User: The target is the stress-response A/B barrel domain-containing protein from Lasiosphaeriaceae, and the binder is a small two-helix protein.
Target sequence: MRKIQQRAAKRAAASVATGVMFYLMISNPRSLRTLPVTHAVMIQFNENATAWAIEDACNWMFSLQDSCRHPYSGRPYVSSIACGKDSSPERPEDGPTYVVVAEFETDGEKDYFIHKDPAHLEALREIEPLIEKATVLDYSSGLI
Starting binder sequence: MRRVTASQAIRLLRRLARLLKNGGSASDIARAARRTNRAVRRWRRQQRRRRRRNRRGRRRRRS

This is the structural model for those sequences.
């Protein structure tokens, strides 16, 4: 299966610096505009991240459901957020993997979240220094 | 099966990522995406319920 360890060149650099650049090639452009989009990020935190800092990061992510808003209407647009820990990782030497998942009604809302939303960008600036590796997936069910 | 953990969600997400990276067939990718989406949504619902209980439980302190 995936060997993050021995495929290091693939696993680390691509995941951290460019989460958005690995946007899924399976997106079907026309239909995806009208269906829910899931934005999932799998994270391994570095040694600077204490358990409290990670818990605070998850709580901050949860708060984005309320604080991320459409720029003109002011309405919340993040349909749901979840954050969790894989406490039994396949590679314990890599440390635990966490996952943050956000759902949006449209691809445009997901793009705004990632690129423009000031609440999300503020949270990312504070959390990103704690991240050793991240893998991003965007997808919609049934659209290929 | 009924309960989806973060570990199971991560495994499905990793499988989907691998299929995309390795160029799996369109039907394999679509099937994996549907399976992953169902599992992730179930996990989010379960976590939302846990979080609501924990907020009330923080007032209780795991009491």
């Amino acid at each position: 299966m995936r060997k993050i360890q021995q495929r290091a060149a693939k696993r680390a650099a691509a995941s951290v610096a460019t989460g958005v650049m690995f946007y899924l090639m399976i997106s079907n452009p026309r239909s995806l505009r009208t269906l829910p989009v899931t934005h999932a990020v799998m994270i391994q935190f570095n040694e600077n991240a204490t358990a409290w800092a990670i818990e605070d990061a998850c709580n901050w992510m949860f708060s984005l459901q309320d604080s991320c808003r459409h720029p003109y209407s002011g309405r919340p647009y993040v349909s749901s957020i979840a954050c969790g820990k894989d406490s039994s990782p396949e590679r314990p030497e890599d440390g635990p993997t966490y996952v943050v998942v956000a759902e949006f009604e449209t691809d445009g809302e997901k793009d705004y979240f990632i690129h423009k939303d000031p609440a999300h960008l503020e949270a990312l600036r504070e959390i990103e220094p704690l991240i050793e590796k991240a893998t991003v997936l965007d997808y919609s069910s049934g659209l290929i | 099966m009924r309960r989806v953990t973060a570990s199971q969600a991560i495994r499905l997400l990793r499988r989907l990522a691998r299929l995309l990276k390795n160029g799996g067939s369109a039907s394999d990718i679509a099937r994996a995406a549907r399976r992953t989406n169902r599992a992730v949504r179930r996990w989010r619902r379960q976590q939302r319920r846990r979080r609501r209980r924990n907020r009330r439980g923080r007032r209780r302190r795991r009491s």
Structures and binding changes alike are computed here, the changes being read from how a structure prediction model rates each variant's interface; nothing is measured. In the first step, the substitution is Arg34Phe/Asn37Ser, on the binder's second helix. Arg34 has no steady target contact, while Asn37 rests against the target's Ser141. Would the binder bind better or worse after it?

Expert: Worse, according to the prediction. The model no longer settles on a docked arrangement, so there are no new contacts to read. The two changes came together, and the old contacts don't say which one matters more. The starting design remains the current lead.

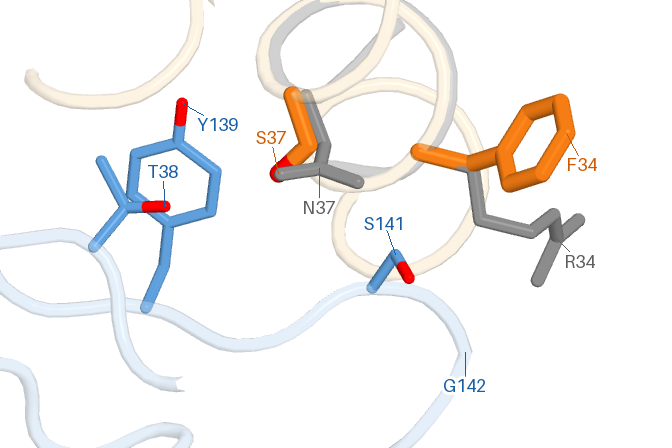
Close-up of Arg34Phe/Asn37Ser laid onto the earlier design's pose, with the old side chains gray, the new ones orange and the target's Thr38, Tyr139, Ser141 and Gly142 blue. Only one of the repeated predictions is pictured each time, with dashes for its possible hydrogen bonds; the text goes by what most predictions agree on, which may be fewer bonds.

User: Next, Arg14Phe/Arg34Tyr. Arg14, on the first helix, lies against the target's Met42 and hydrogen-bonds to its Thr97; Arg34 still has no steady partner. What happens to affinity for the target?

Expert: Affinity is predicted to fall, and by a lot. Again no docked arrangement can be trusted. Phenylalanine could still touch Met42, but it has no polar group to offer Thr97, which may be part of the cost. Tyr34 could share the blame. Neither change is kept.

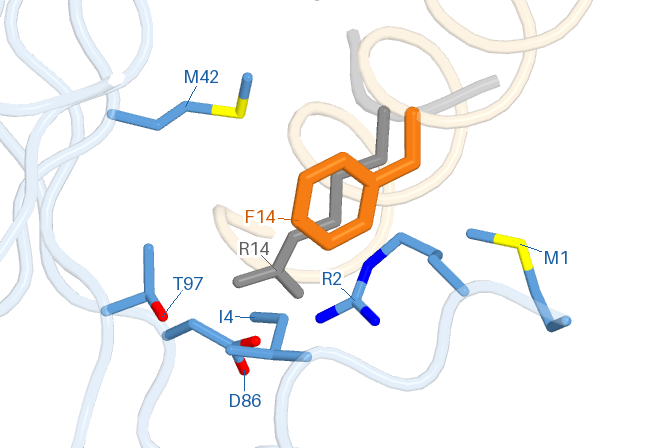
Close-up of Arg14Phe laid onto the earlier design's pose, beside the target's Met42, Asp86 and Thr97.

User: Now Arg14His/Leu16Asn. Arg14 has the same contacts as before, and Leu16 sits against the target's Leu137 and Tyr139. Is binding to the target diminished in this variant?

Expert: Yes, the model has it strongly diminished, with no dependable pose. A likely contributor is Asn16, which puts a polar side chain where a greasy one had faced Leu137 and Tyr139. The histidine at 14 may hurt as well, and the pair can't be separated. The starting design stays in front.

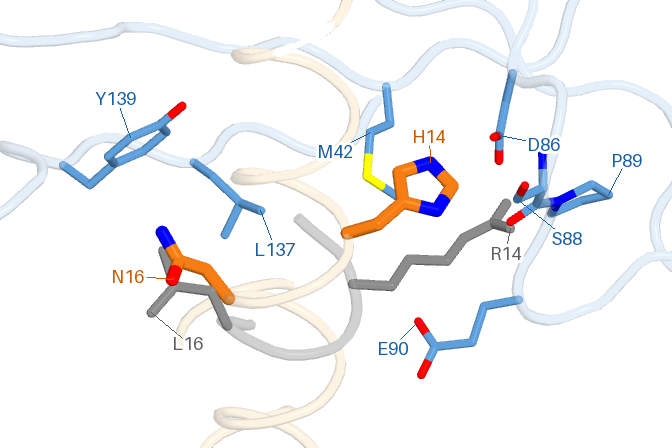
Close-up of Arg14His/Leu16Asn near the target's Met42, Asp86, Glu90, Leu137 and Tyr139.

User: The following step is Leu13Met/Leu20Phe. On the first helix, Leu13 is surrounded by the target's Ala40, Met42, Leu137 and Tyr139, while Leu20 only grazes Leu137. Would the binder bind better or worse?

Expert: Worse, apparently, in the model's view, and the docked pose is lost. Both new side chains are still hydrophobic, so greasiness alone doesn't seem to be enough here; size and shape may matter too. Which position does the damage is open. Both leucines stay.

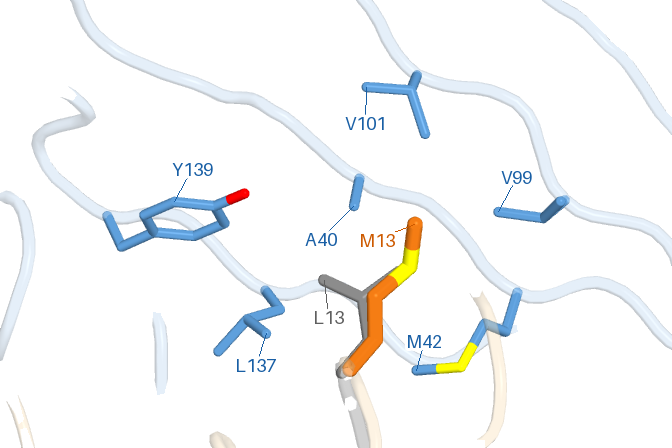
Close-up of Leu13Met near the target's Ala40, Met42, Val99, Val101, Leu137 and Tyr139.

User: Then Leu20Met/Arg59Gly. Leu20 has that slight touch on the target's Leu137, and Arg59, far along the second helix, has no steady target contact. What happens to affinity?

Expert: Affinity is predicted to rise. Met20 now rests firmly against Leu137, and binder Arg51 gains a hydrogen bond to the target's Asn59. Methionine's long, flexible, hydrophobic side chain plausibly helps, although Arg59Gly came with it and touches nothing before or after. Both substitutions are carried forward in the new current lead.

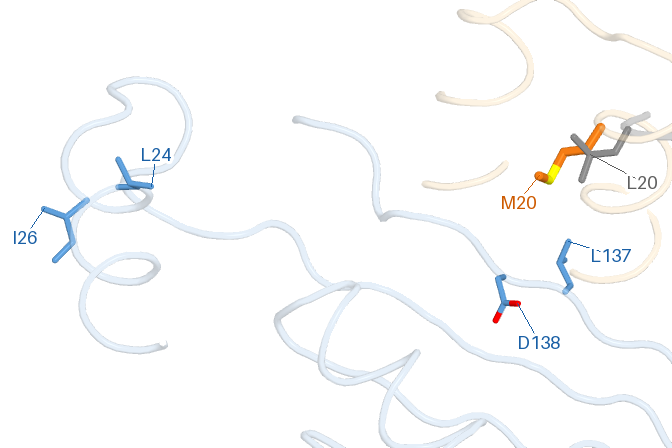
Close-up of Leu20Met near the target's Leu24, Ile26, Leu137 and Asp138.

User: On that lead, take Asn37Ile/Trp43Ile. Asn37 now lies against the target's Tyr139 and hydrogen-bonds to Ser141. Trp43 covers Ala82, Cys83, Gly84, Val99 and Val101. Is binding diminished?

Expert: Yes, and severely, by the prediction; no docked pose holds up. Isoleucine is much smaller than tryptophan, so it probably can't cover the same surface, and at 37 it can't hydrogen-bond through its side chain. Either loss could be responsible. The current lead is unchanged.

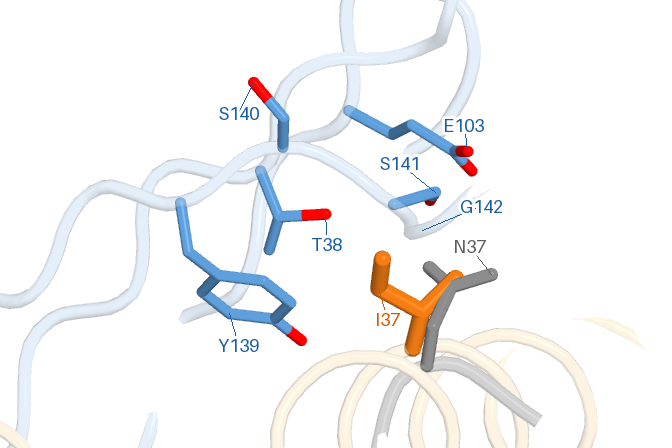
Close-up of Asn37Ile laid onto the earlier design's pose, near the target's Glu103, Tyr139 and Ser141.

User: What about Arg44Asp/Arg51Tyr? Arg44 lies along the target's Ser80, Ile81 and Ala82, with a hydrogen bond to Ser80 and a salt bridge to Glu103. Arg51 hydrogen-bonds to Asn59 and rests on Phe62. Would the binder bind better or worse?

Expert: Worse, the model suggests, without a reliable pose. Asp44 swaps a positive charge for a negative one close to the target's Glu103, so repulsion is a reasonable suspicion. Tyr51 changed at the same time, so its share is unknown. Both arginines remain in the lead.

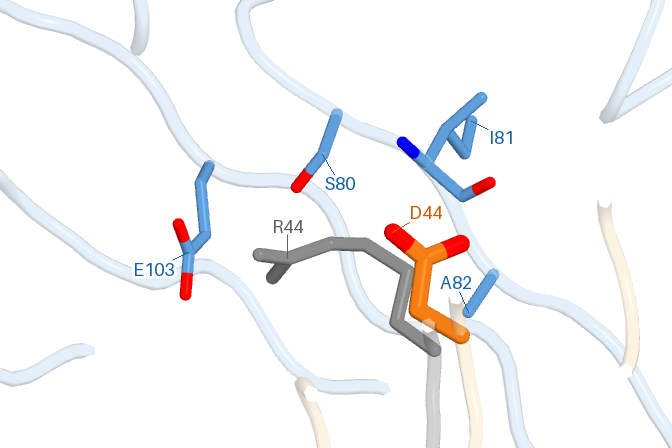
Close-up of Arg44Asp near the target's Ser80, Ile81, Ala82 and Glu103.

User: Next comes Ala30Glu/Asn37Thr, both on the second helix. Ala30 has no steady target contact, and Asn37 still has Tyr139 and its hydrogen bond to Ser141. What happens to affinity?

Expert: Affinity is expected to climb by a large margin. Thr37 hydrogen-bonds to the target's Tyr139 and lies against Ser141, while Glu30 makes only faint contact with Gly142 and Leu143. Arg44 loses its hydrogen bond to Ser80, so the gain isn't a matter of adding contacts everywhere. Threonine offers both a hydroxyl and a methyl group, which may suit this spot, but Glu30's share isn't isolated. Both changes join the current lead.

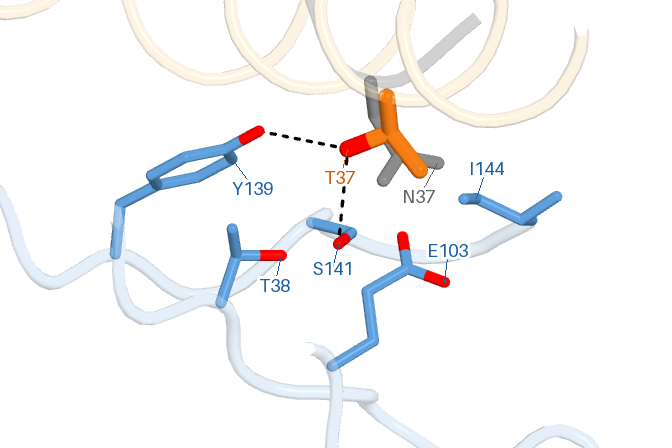
Close-up of Asn37Thr near the target's Thr38, Glu103, Tyr139, Ser141 and Ile144.

User: Now Leu13Val/Arg41Lys. Leu13 contacts the target's Ala40, Met42 and Leu137; Arg41 lies against Glu103 and forms a salt bridge with it. Is binding diminished in this variant?

Expert: Yes, it is predicted to be far weaker, and the pose is no longer dependable. Valine is shorter than leucine and may leave the hydrophobic patch partly unfilled. Lysine keeps the positive charge, so if position 41 contributes, charge alone isn't sufficient. The pairing leaves that unsettled, and the lead stands.

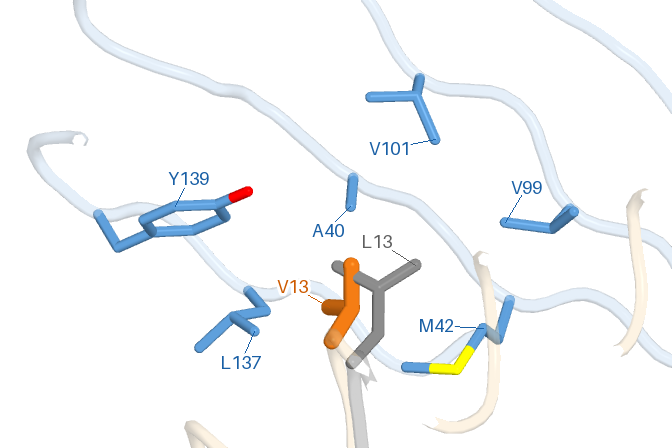
Close-up of Leu13Val laid onto the earlier design's pose, near the target's Ala40, Met42, Val99, Leu137 and Tyr139.

User: The next substitution is Ala6Gly/Arg62His. Ala6, near the start of the first helix, touches the target's Gly84 and Lys85; Arg62, near the binder's end, has no steady contact. Would binding be better or worse?

Expert: Worse, by the model's estimate. Gly6 has no steady target contact, and neither does His62. Binder Arg14 and Arg18 gain salt bridges to the target's Asp86 and Glu90, yet Ile10 loses Thr97 and Leu13 loses Met42 and Leu137. The new charge pairs apparently don't make up for the lost hydrophobic contact. Ala6 and Arg62 are retained.

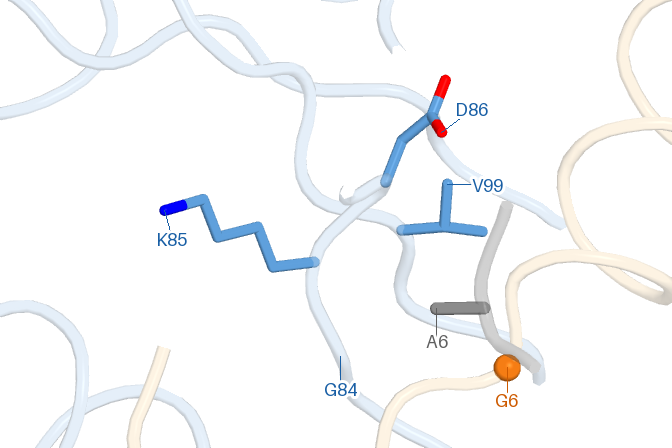
Close-up of Ala6Gly near the target's Gly84, Lys85, Asp86 and Val99.

User: Then Leu16Phe/Arg34Met. Leu16 sits on the target's Leu137 and Tyr139, and Arg34 now just brushes Ser141. What happens to affinity for the target?

Expert: Affinity is predicted to drop sharply, with no trustworthy pose. Phenylalanine is hydrophobic like leucine but bulkier, so it may not fit the space at 16. Met34 could also contribute. The current lead keeps Leu16 and Arg34.

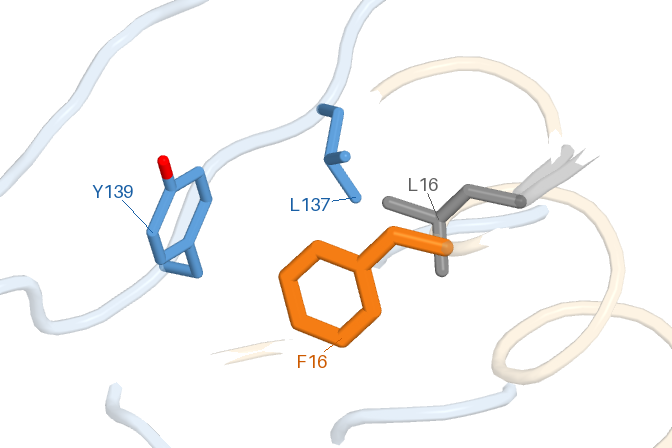
Close-up of Leu16Phe near the target's Leu137 and Tyr139.

User: How about Ala33Ile/Arg58His? Ala33, on the second helix, touches the target's Tyr139, and Arg58 has no steady contact. Is binding diminished?

Expert: No, it is predicted to be about the same. Ile33 still touches Tyr139, and His58 reaches nothing. Met20 loses Leu137 and Thr37 loses its hydrogen bond to Tyr139, so the contacts alone would have hinted at some cost; they don't explain the level result. With no gain, neither change is adopted.

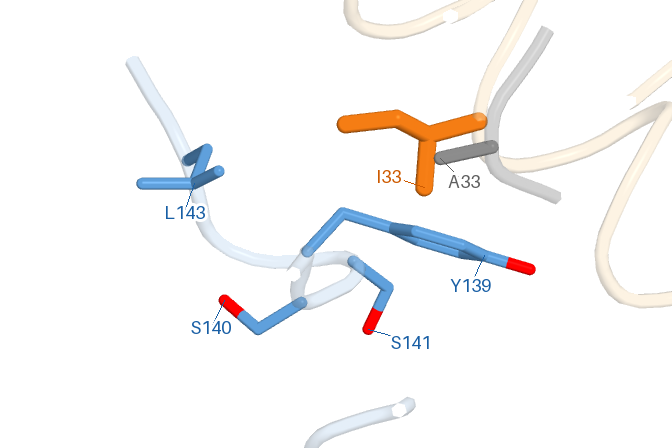
Close-up of Ala33Ile near the target's Tyr139, Ser140, Ser141 and Leu143.

User: Next, Arg41Met/Trp43Tyr. Arg41 has its salt bridge to the target's Glu103, and Trp43 covers Ala82, Cys83, Gly84 and Val99. Would the binder bind better or worse?

Expert: Much worse, in the prediction, and no arrangement is convincing. Methionine can't form the salt bridge, and tyrosine, though aromatic, is smaller than tryptophan. Both are plausible losses, but this step can't rank them. The lead stays as it was.

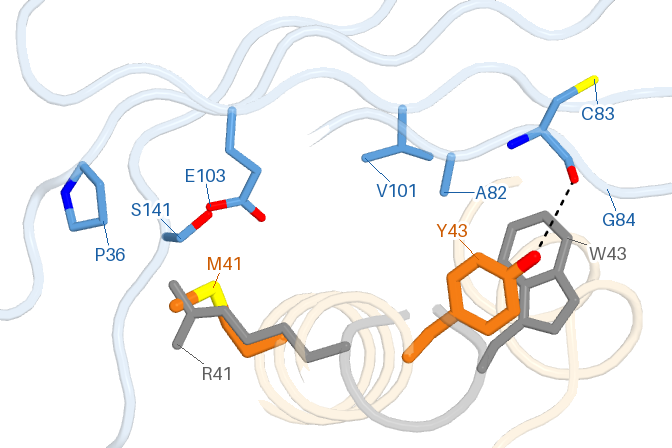
Close-up of Arg41Met/Trp43Tyr near the target's Ala82, Cys83, Gly84, Val101 and Glu103.

User: Now Ile10Leu/Leu16Glu on the first helix. Ile10 lies against the target's Asp86, Thr97 and Val99, and Leu16 against Leu137 and Tyr139. What happens to affinity?

Expert: Affinity is modelled as falling steeply, and the pose goes with it. Glu16 places a charge against a hydrophobic surface, which is the more obvious suspect. Ile10Leu is a mild change by comparison, though its effect isn't shown separately. Neither is carried forward.

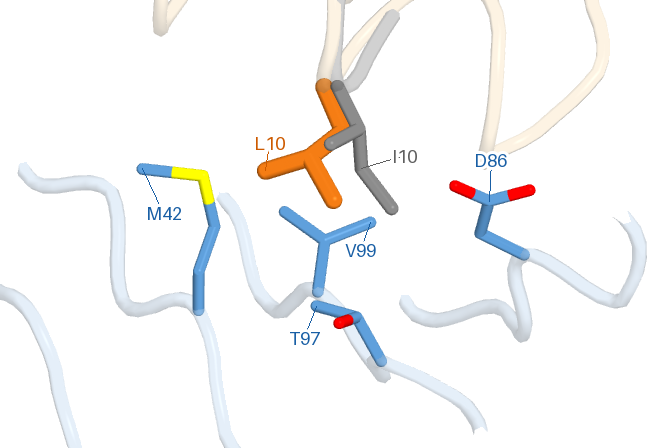
Close-up of Ile10Leu laid onto the earlier design's pose, near the target's Met42, Asp86, Thr97 and Val99.

User: The next step is Arg11Glu/Arg51Lys. Arg11 forms a salt bridge with the target's Glu90, and Arg51 rests on Phe62. Is binding diminished in this variant?

Expert: Yes, strongly, as far as the model can tell, with no stable docking. Glu11 would set a negative charge near the target's own Glu90, so repulsion may contribute. Lys51 keeps its charge, but whether it can replace arginine at Phe62 isn't revealed. The current lead keeps both arginines.

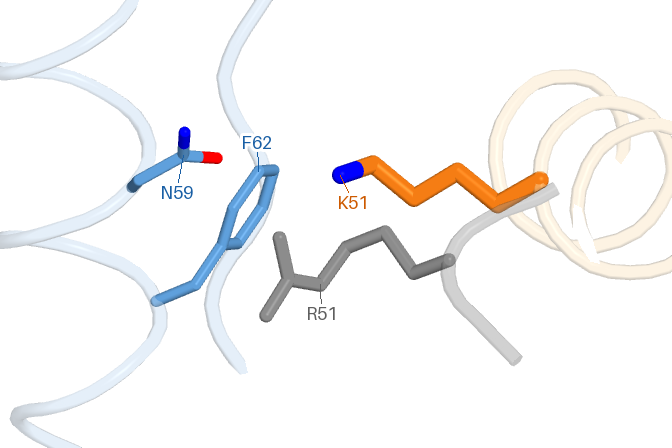
Close-up of Arg51Lys near the target's Asn59 and Phe62.

User: Then Thr37Ser/Arg62Lys. Thr37 hydrogen-bonds to the target's Tyr139 and lies against Ser141; Arg62 has no steady contact. Would binding be better or worse?

Expert: Far worse, by prediction. Ser37 only skims Tyr139 and Ser141, and Met20 loses Leu137. Lys62 touches nothing, just as Arg62 did. Serine keeps the hydroxyl but lacks threonine's methyl, which suggests the methyl matters. Thr37 stays.

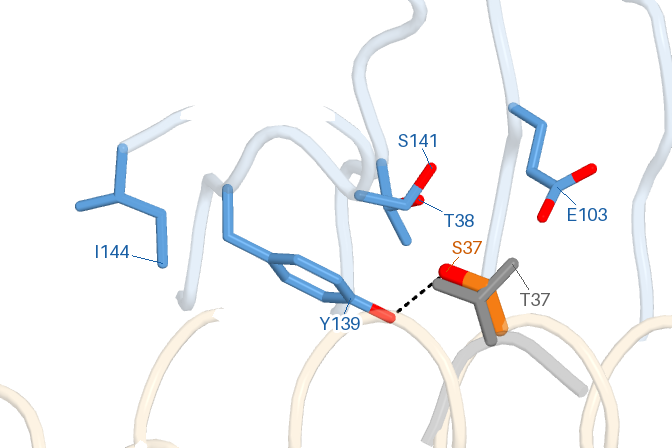
Close-up of Thr37Ser near the target's Thr38, Glu103, Tyr139, Ser141 and Ile144.

User: What happens to affinity when Arg41Met/Arg51Asn is introduced? Arg41 has its contact and salt bridge with the target's Glu103, and Arg51 rests on Phe62.

Expert: Affinity is predicted to fall heavily, and no pose is dependable. Met41 would give up the charge pairing with Glu103, and the shorter Asn51 may not cover Phe62 as well. The two effects remain tangled, and the lead is unchanged.

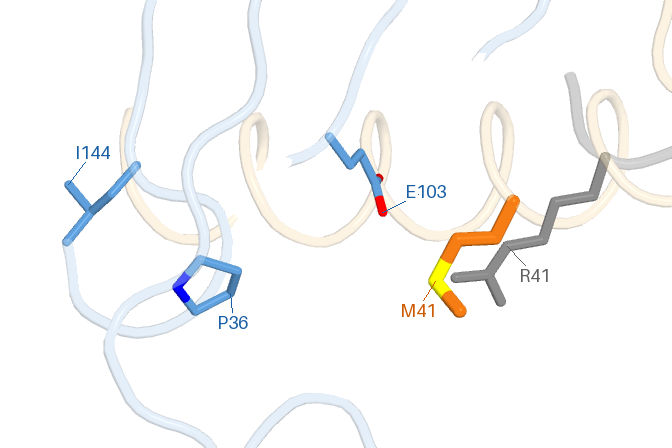
Close-up of Arg41Met near the target's Pro36, Glu103 and Ile144.

User: Next, Met20His/Arg62Val. Met20 lies against the target's Leu137 and Tyr139, and Arg62 is still without a steady contact. Is binding diminished?

Expert: Yes, the prediction has it diminished. His20 leaves that patch and lightly touches the target's Gly19 and Tyr23 instead, while Val62 contacts nothing. Histidine is more polar than methionine, which may make it a poorer match for Leu137. Met20 is kept.

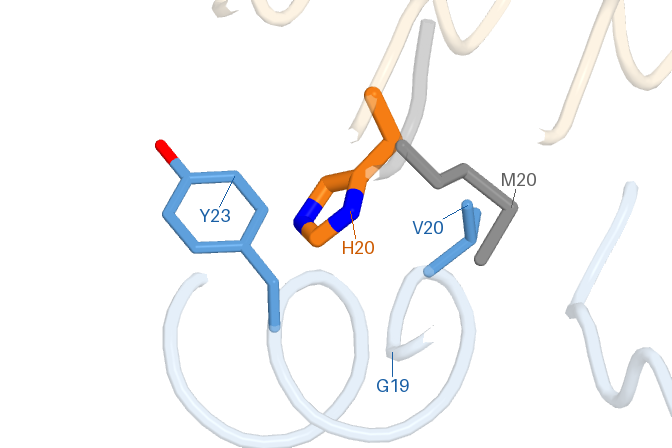
Close-up of Met20His, with the old binder laid onto the new pose, near the target's Gly19, Val20 and Tyr23.

User: Now Glu30Asp/Arg44Ile on the second helix. Glu30 faintly touches the target's Gly142 and Leu143. Arg44 hydrogen-bonds to Gln65 and lies against Ser80 and Ala82. Would the binder bind better or worse?

Expert: Better, the model predicts. Asp30 now contacts Ile144, and Ile44 covers Ser80, Ala82 and Val101. Trp43 also regains Val101, and Arg48 reaches Phe62. Ala6 trades Gly84 and Lys85 for Asp86, and Arg14 lets go of Met42. A hydrophobic side chain at 44 plausibly suits Ala82 and Val101, but Asp30's part isn't separated. Both substitutions enter the lead.

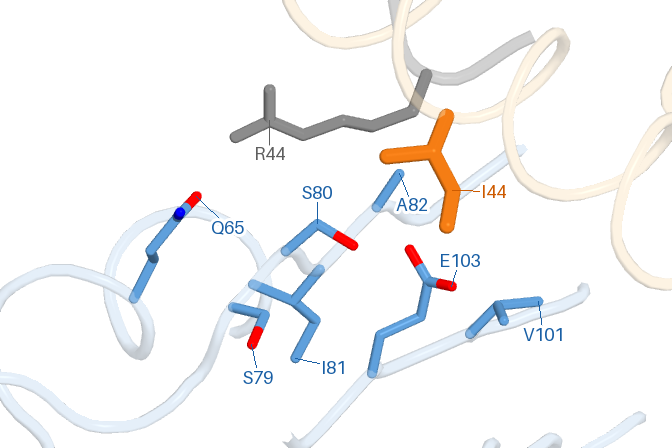
Close-up of Arg44Ile near the target's Gln65, Ser80, Ile81, Ala82, Val101 and Glu103.

User: Which design is best overall, and how does it compare with the start?

Expert: That last lead is the best, and it is predicted to bind far better than the start. It carries Leu20Met, Ala30Asp, Asn37Thr, Arg44Ile and Arg59Gly.
Final binder sequence: MRRVTASQAIRLLRRLARLMKNGGSASDIDRAARRTTRAVRRWIRQQRRRRRRNRRGRGRRRS

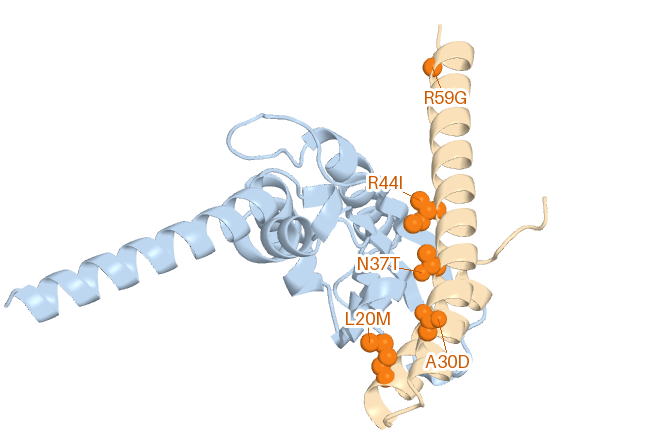
The whole final complex, with the target pale blue, the binder pale orange and the side chains that differ from the start as orange spheres.

User: So what does this target want from a binder?

Expert: The predictions favor a hydrophobic stripe on the first helix. Ile10, Leu13, Leu16 and Met20 face target residues including Met42, Val99, Leu137 and Tyr139. Every change tried at 13 or 16 came out worse, even hydrophobic ones, so fit seems to count along with greasiness. Position 20 favors methionine over leucine or histidine, and Ala6 over glycine looks sensible.

On the second helix, the predictions favor a large tryptophan at 43 over Ala82, Cys83, Gly84 and the nearby valines, with isoleucine at 44 beside it. Arg41 pairs with the target's Glu103, and Arg51 lies on Phe62; every variant replacing either one fared worse, always alongside another change. Threonine at 37 looks better than asparagine, serine or isoleucine, near Tyr139 and Ser141. An acidic residue at 30 appears in both gains there, but never alone.

What to avoid, on the same evidence, is polar or charged side chains against Leu137 and Tyr139, negative charge facing Glu90 or Glu103, and shrinking Trp43. Positions 58, 59 and 62 touch nothing steadily, so they offer little to learn from. Because most substitutions came in pairs, these are leanings to test one at a time, and whether any of these designs really binds is still unknown.